# Shaping a minibinder against a P-II protein

The target is a nitrogen regulatory protein of the P-II family from Desulfoluna, possibly just one domain of it. Its site spans a β-sheet face, a neighbouring helical stretch and the C-terminal segment.

Target sequence: MYLMMVVVQSEETADELITGFMDLGVTMSTVVDATDALEIISHHVPLFAGFRLMAGGGITRSRAIFSIVESDALLTRLKKFIGRTISGGREERGFYTVTPMTEGGPLSSLI

Starting binder, 81 residues: SKKYYKVVIFLGPTKNKEFIKDIMDMLLEFVKKGAEVFYALGPDWAFFDVKVKTKKRQKEVMEEADKIAKKHGEIAHLGTN

This is the structural model for those sequences.
Amino acid sequence: MYLMMVVVQSEETADELITGFMDLGVTMSTVVDATDALEIISHHVPLFAGFRLMAGGGITRSRAIFSIVESDALLTRLKKFIGRTISGGREERGFYTVTPMTEGGPLSSLI
Amino acid sequence: SKKYYKVVIFLGPTKNKEFIKDIMDMLLEFVKKGAEVFYALGPDWAFFDVKVKTKKRQKEVMEEADKIAKKHGEIAHLGTN
């Protein structure tokens, strides 16, 4: 199981990715403003420090998508779908990262 | 069609398990009040997707997360919709 984080510069690209993720079988995705996501990603993945997105300046429609990816096979399909969706240079400052999970679920399950 | 307000909470990198536990205990109190929370844990991070029915609850979650983080000398990275 993995947590996948994808940052894109356009709201339209984010909407297309979310729709395609659901069609490919992603069961949990959530979306936040990329300004907030820059803080998350810059501390988690220092190599992708948000200075690239911040140096791009004024990107008010950027979004970060957090998705739970249940298998390596699904992850492979998502990467290919992301690549096709962003082809043609639309998201040249976009990036993604994938990190292993040890567990997850509804928090209410722990009561 | 159901309206909700969201807080994403990301903790890490950190090895402070007491910090993560305090955040989880706080979120469980909101679950008892009707919040829907999904959690994900990794080796040195935690992620929470928090859905609440009112903007007031959204703000309360953000404030409590910051308070707990400061208590531990940590940072809770917050995102909204």
């Amino acid at each position: 199981m993995y947590l996948m984080m994808v940052v894109v510069q356009s709201e339209e690209t984010a909407d297309e990715l979310i729709t395609g993720f659901m069609d490919l079988g992603v069961t949990m995705s959530t979306v936040v403003d990329a300004t907030d996501a820059l803080e998350i990603i810059s501390h988690h993945v220092p190599l992708f420090a948000g200075f690239r997105l911040m140096a791009g300046g004024g990107i008010t429609r950027s979004r970060a998508i957090f998705s739970i990816v249940e298998s390596d096979a699904l992850l492979t399909r998502l990467k290919k779908f992301i690549g096709r969706t962003i082809s043609g240079g639309r998201e040249e400052r976009g990036f993604y990262t994938v990190t292993p999970m040890t567990e997850g679920g509804p928090l209410s399950s722990l009561i | 069609s159901k309206k909700y307000y969201k807080v994403v909470i990301f903790l890490g990198p950190t090895k402070n398990k007491e910090f993560i536990k305090d955040i989880m205990d706080m979120l469980l109190e909101f679950v008892k009040k009707g919040a829907e929370v999904f959690y994900a844990l990794g080796p040195d991070w935690a992620f929470f997707d928090v859905k609440v029915k009112t903007k007031k609850r959204q703000k309360e979650v953000m404030e409590e997360a910051d308070k707990i983080a400061k208590k531990h000398g940590e940072i809770a990275h917050l995102g909204t919709n």

All structures and binding effects here are computed, and none should be taken as a measurement.

Each candidate makes a few changes to the incumbent, the best binder so far, and is compared with it. Its changes are carried forward only if it comes out ahead.

## Binder strand 1 and helix 1

What happens with F10->Y and L28->K? The candidate outperforms the start in silico and becomes the incumbent. On strand 1, Y10 keeps the phenylalanine's packing against target I40 and H44, reaches H43, and adds a hydrogen bond to H44. On helix 1, K28 still lies against target L107 and I111, as lysine's long hydrocarbon stem allows. Either change could be responsible.

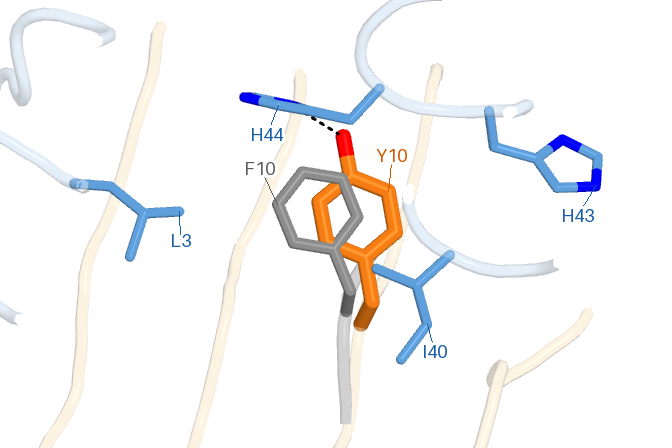
F10->Y beside target I40, H43 and H44, with the old side chain gray, the new one orange and target residues blue. Throughout, dashed lines are the polar contacts of just the one model drawn; only those that persist from model to model count as bonds in the text.

## Binder strands 3 and 4 and the sheet face

How does the binder fare with W45->E and H77->F? Predicted affinity falls. On strand 3, the tryptophan covers target L3, H44, T99 and M101, whereas glutamate makes only glancing contact and brings charge to a largely nonpolar patch. On strand 4, F77 rests against target E39, I40 and H43 but cannot make the histidine's hydrogen bond to E39.

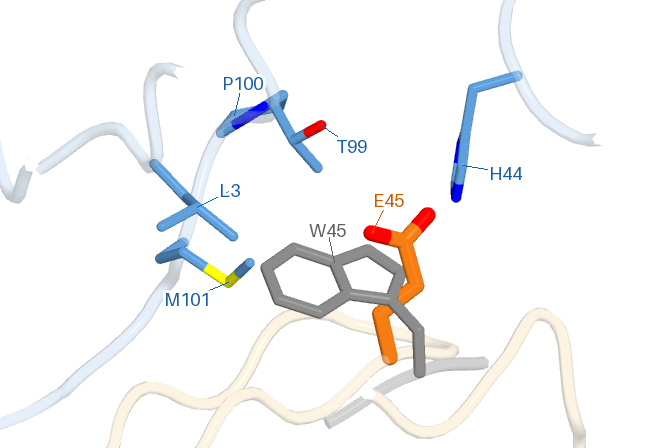
W45->E near target L3, H44, T99 and M101.

What if H77->F comes with I23->V, W45->V and I75->V? This candidate comes out ahead in the prediction, and all four changes are kept. The pose shifts: F77 now sits among target V32, A34, A37, L38, I41, F48 and F66, a hydrophobic pocket well suited to its ring. Binder Y10 gives up its hydrogen bond and settles against target L3, F48 and F66. The loop residue V75 gains target I41 and H44, V45 retains T99 and M101, and position 23 stays out of contact. Since H77->F also appears in the previous candidate, its value seems to depend on its surroundings.

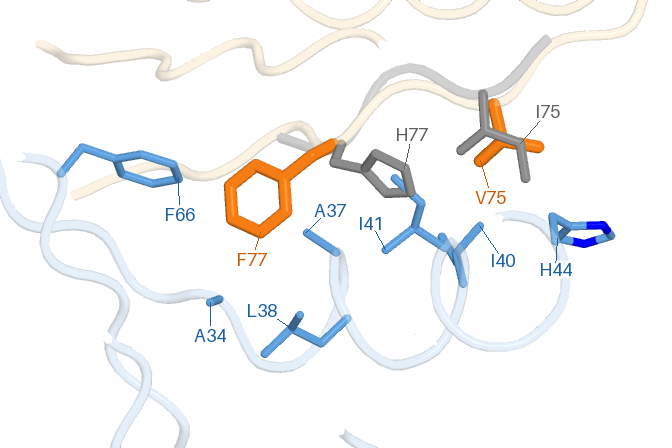
H77->F and I75->V near target A37, L38, I41, H44 and F66, with the old binder laid onto the new pose.

Where do L27->F, K28->R, F47->S and F77->I lead? The binder is far less likely to bind, by the model, and no reliable pose emerges. In the incumbent, L27 and K28 lie by target L107, F47 covers target L3 and F66, and F77 fills the pocket. Removing both of these rings is a plausible cause, but there are no new contacts to test that idea.

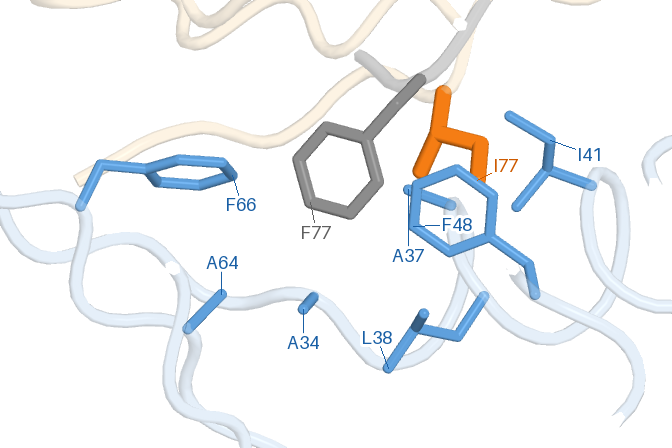
F77->I near target L38, I41, F48 and F66, with the variant laid onto the earlier pose.

What follows from F77->Y and N81->Q? The pair underperforms in silico. Y77 leaves the pocket for target E39 and I40, perhaps because a hydroxyl is costly to bury among nonpolar side chains. Binder Y10 also loses target F48 and F66. The terminal residue goes from grazing target V32 to resting on V31.

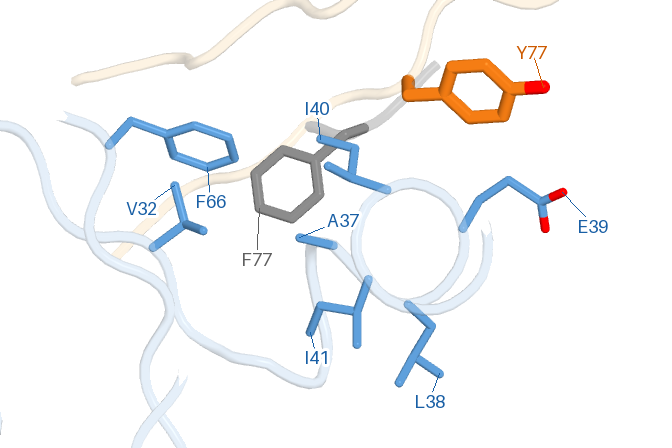
F77->Y with target L38, E39, I40, I41 and F66.

How do K2->P, F47->M and D66->N compare? Predicted affinity rises, making this the incumbent. Flexible, nonpolar M47 touches target L3 and F66 just as the ring does, while binder positions 2 and 66 make no lasting target contact before or after. Binder Y10 trades target L3 for M5, and binder P43 gains target P100 and T102. These small adjustments do not clearly explain the gain.

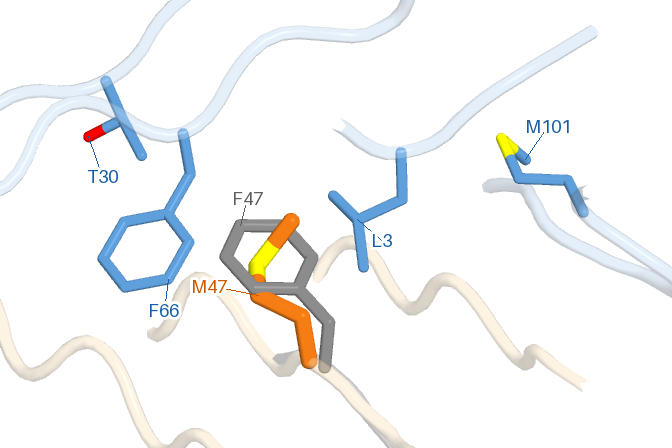
F47->M beside target L3, T30, F66 and M101.

What is the effect of Y10->I and T80->S? The candidate comes out far behind in the prediction. Tyrosine spans target M5, F48 and F66, but the shorter isoleucine reaches only F66. S80 preserves the backbone hydrogen bond to target D33, although serine generally favors strands less than threonine does. Both changes may contribute.

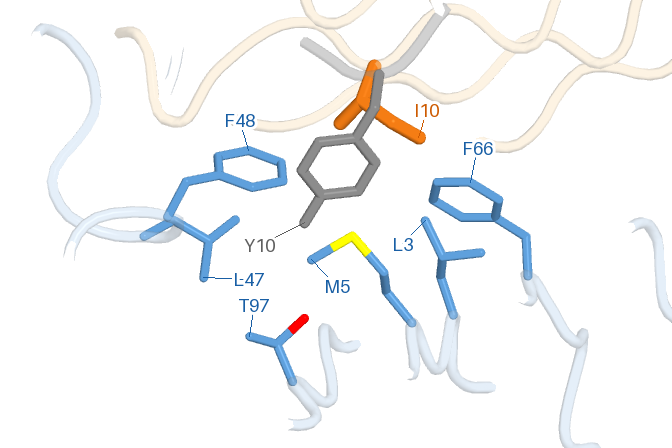
Y10->I near target M5, F48 and F66.

## Binder strand 2 and its neighbours

What comes of P13->V, Y39->L, D49->S and F77->L? Predicted affinity falls sharply. Binder Y39 lies along target E103 through L107, touches L110 and hydrogen bonds to E103; leucine keeps only the backbone bond to G105. L77 holds just target A37, L38 and I41, S49 loses the hydrogen bond to target T30, and V13 loses target L47. With every position giving something up, the blame cannot be divided.

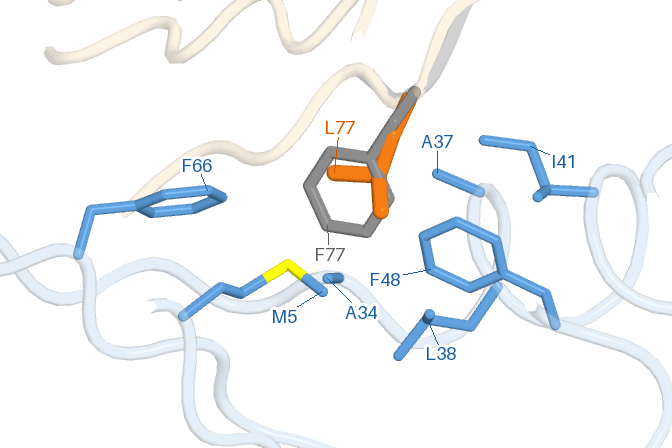
F77->L among target A37, L38, I41, F48 and F66.

And K6->W, V37->Y, Y39->K and V75->R together? They underperform badly in silico, leaving the model without a trustworthy pose. Tryptophan is unlikely to reproduce K6's hydrogen bonds to target T30 and V31. The other changes put bulk beside target L107, remove the ring along the C-terminal segment, and bring charge toward target I41. Any of these could disrupt the fit.

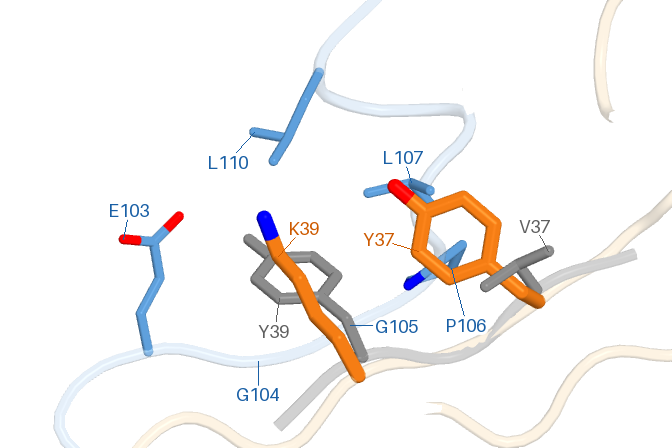
Y39->K and V37->Y by target E103, G105, L107 and L110, with the variant laid onto the earlier pose.

What do F38->A and F77->M do? Binding becomes less likely, by the model. F38 on strand 2 covers target M28, I68 and G105, a spread too wide for alanine. M77 touches target M5, L38 and F48 but leaves much of the pocket wall, probably because a thin chain fills less space than a ring.

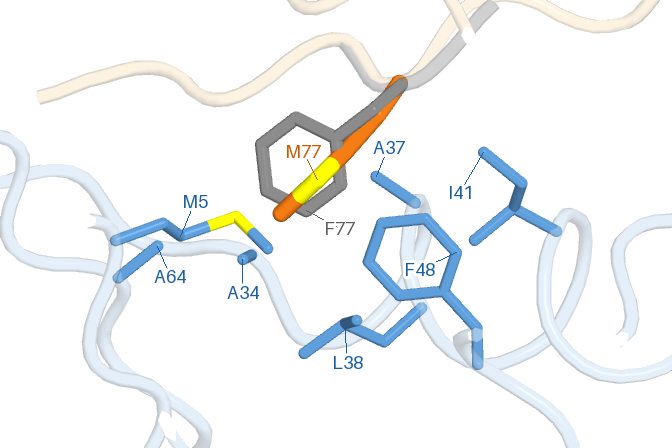
F77->M among target M5, L38, I41 and F48.

How does the set Y10->M, L27->I, Y39->N and L41->H perform? It lands far behind in the prediction. N39 and H41 still pair with the target backbone, but N39 loses the tyrosine's side-chain contacts and H41 no longer rests on target E103. M10 exchanges target M5 and F48 for L3, while position 27 still only brushes target L107. Backbone pairing alone appears insufficient.

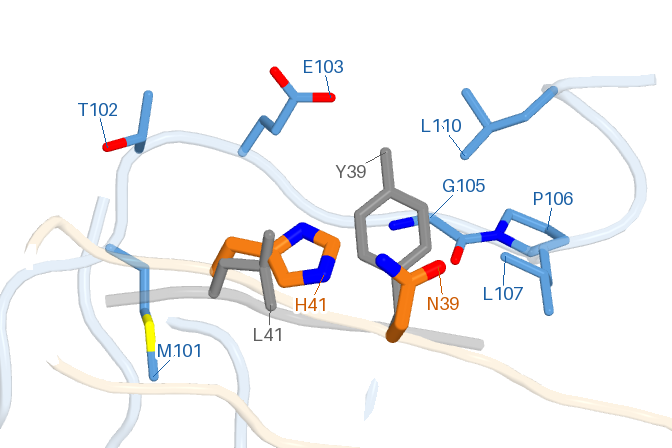
Y39->N and L41->H along target T102, E103, G105 and L107.

What about V31->I, Y39->F and F77->M? Predicted affinity drops. I31 keeps the valine's contacts with target L107, S108 and I111. F39 preserves the tyrosine's packing but, lacking a hydroxyl, loses the hydrogen bond to target E103. M77 again lines only part of the pocket, so both the missing bond and the looser filling are possible causes.

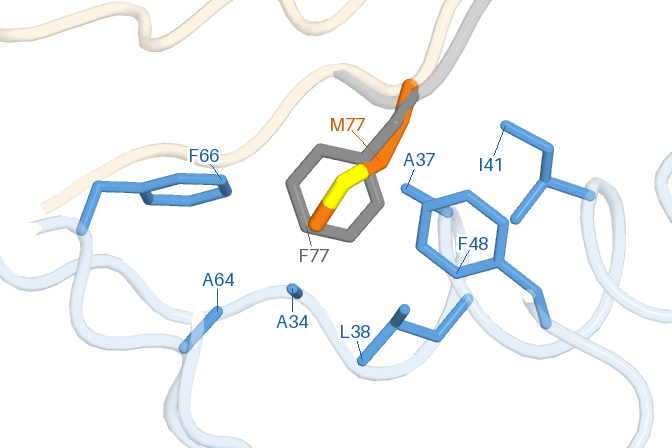
F77->M near target L38, I41, F48 and F66.

What results from V31->E, Y39->R and L41->V? The candidate underperforms by a wide margin in silico. R39 forms a salt bridge with target E103 and still touches L107 and L110, but loses the ring's packing along E103 through P106. E31 brings charge beside target L107 and loses S108 and I111, while V41 no longer leans on E103. The salt bridge seems not to offset these losses.

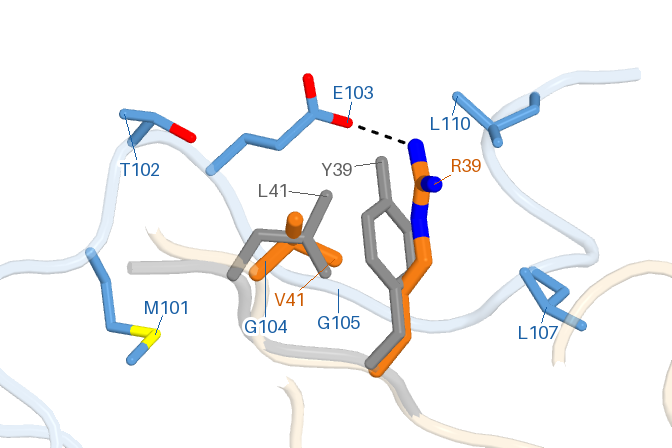
Y39->R and L41->V beside target E103, G105, L107 and L110.

## Both edges of the binder's sheet

What changes with V8->M and L27->N? The binder comes out behind in the prediction. On strand 1, M8 adds target T30 to the valine's contacts with V32 and F66, but binder K6 loses its hydrogen bond to the backbone of target V31. The longer side chain may crowd that neighbour. Position 27 remains marginal to the interface, though asparagine could weaken its helix.

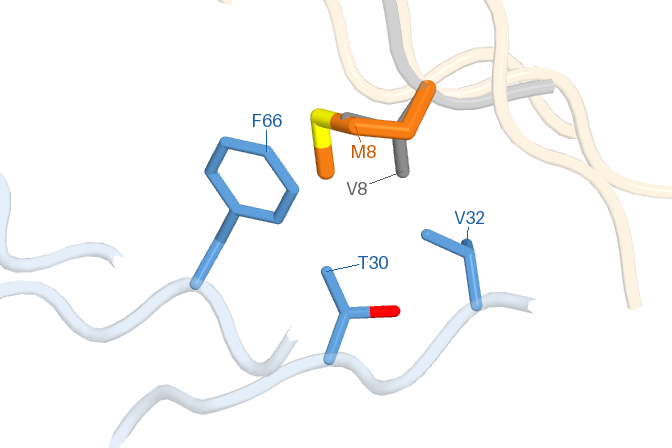
V8->M against target T30, V32 and F66.

How do Y10->V, P13->S, Y39->L and L41->V fare? The model rates the candidate less likely to bind. V10 keeps target F48 and F66 but misses M5, and S13 loses target L47. L39 and V41 retain backbone pairing without the earlier side-chain packing. Smaller residues plausibly leave too much of the target uncovered.

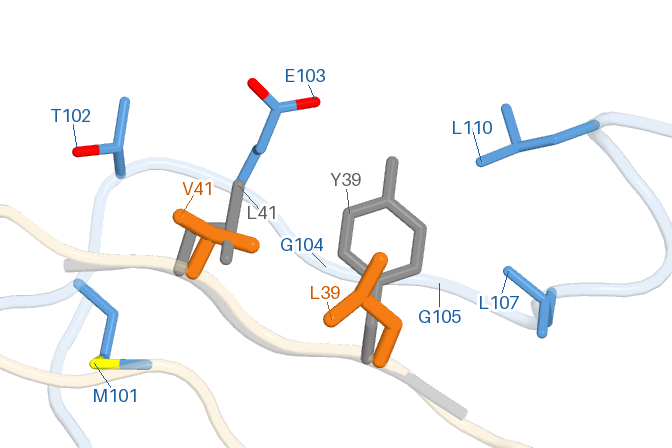
Y39->L and L41->V along target T102, E103, G105 and L107.

What does the model make of V8->I and P13->D? Predicted affinity declines. Like methionine, I8 reaches target T30, and binder K6 again loses its bond to target V31; binder D49 also loses its bond to T30. This supports the crowding interpretation, although D13 simultaneously gives up the proline's nonpolar contact with target L47.

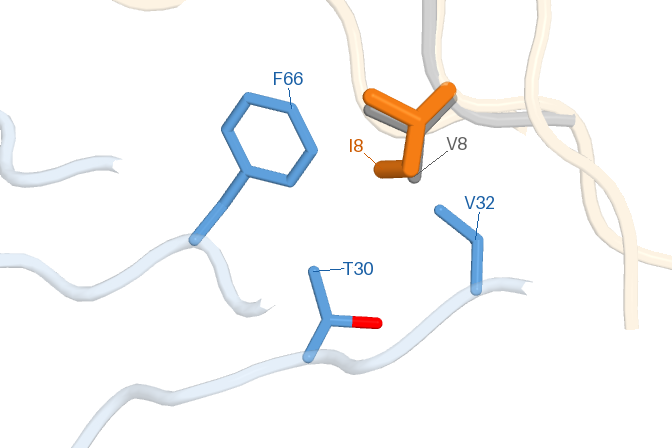
V8->I against target T30, V32 and F66.

Where do L27->R, V37->A, F77->M and G79->R leave the binder? It trails far behind in silico, with no dependable pose. In the incumbent, V37 rests on target L107, L27 grazes it, and G79 lies close to target V32, D33 and A37. Arginine may not fit in the glycine's place, and the smaller residues at 37 and 77 would offer less packing, but these explanations are conjecture.

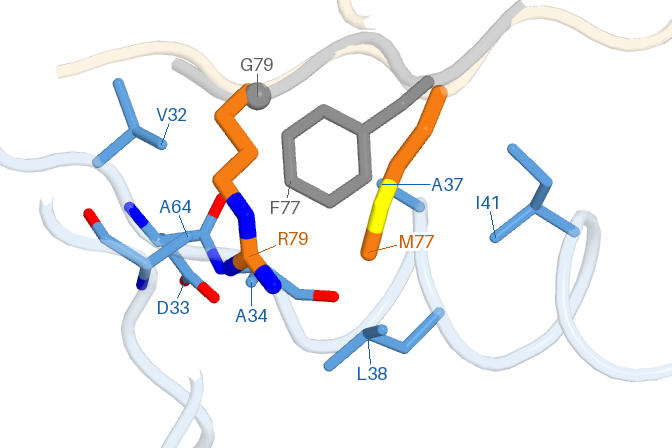
F77->M and G79->R near target V32, D33, A37 and L38, with the variant laid onto the earlier pose.

What is the result of Y10->I, K28->V and Y39->S? The candidate underperforms in silico. S39 adds a hydrogen bond to the backbone of target G105 but sheds the ring's packing and its bond to E103. V28 keeps target L107 and I111, and I10 holds F48 and F66 without M5. The drop is milder than with Y10->I and T80->S, so isoleucine alone probably does not explain that earlier result.

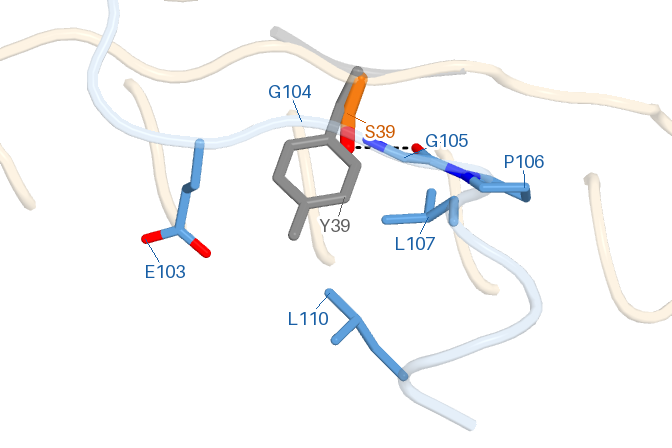
Y39->S along target E103, G105, P106 and L107.

What happens under L27->W and L41->H? Predicted affinity falls steeply. H41 keeps the backbone bonds to target T102 and E103 but loses the leucine's packing on E103. W27 only skims target L107, like the leucine, while binder K28 and K32 lose target L107 and I111, respectively. The bulky ring may disturb helix 1, but the contacts do not fully account for so large a drop.

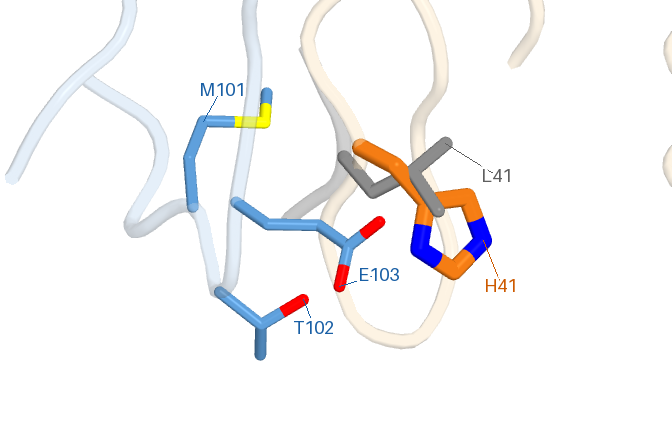
L41->H beside target M101, T102 and E103.

## The whole interface

The best design carries K2->P, F10->Y, I23->V, L28->K, W45->V, F47->M, D66->N, I75->V and H77->F. It far outperforms the start in silico, and its modelled interface is confident.

Final sequence: SPKYYKVVIYLGPTKNKEFIKDVMDMLKEFVKKGAEVFYALGPDVAMFDVKVKTKKRQKEVMEEANKIAKKHGEVAFLGTN

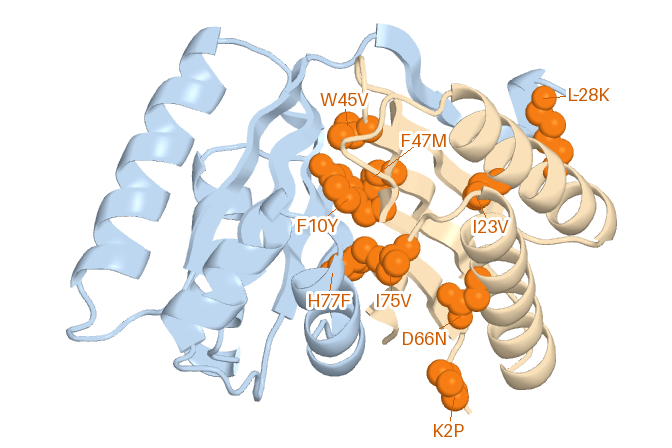
The final complex, with the target pale blue, the binder pale orange and side chains that differ from the start as orange spheres.

Because changes always come in groups, the preferences at single positions are inferences. The predictions favor phenylalanine at binder position 77, seated in the pocket around target L38, I41, F48 and F66, with tyrosine at 10 and methionine at 47 covering the adjacent sheet. Along the target's C-terminal segment, they favor a paired binder strand bearing phenylalanine at 38, tyrosine at 39 and leucine at 41, with binder V31 and V37 against target L107. Near target T30, they favor a compact valine at binder position 8, leaving K6 and D49 their hydrogen bonds.

The predictions argue against shrinking the aromatic side chains at 10, 38, 39 and 77, adding a hydroxyl at 77, enlarging position 8, or putting charge at 31. A new polar contact is not expected to make up for broad losses of nonpolar packing.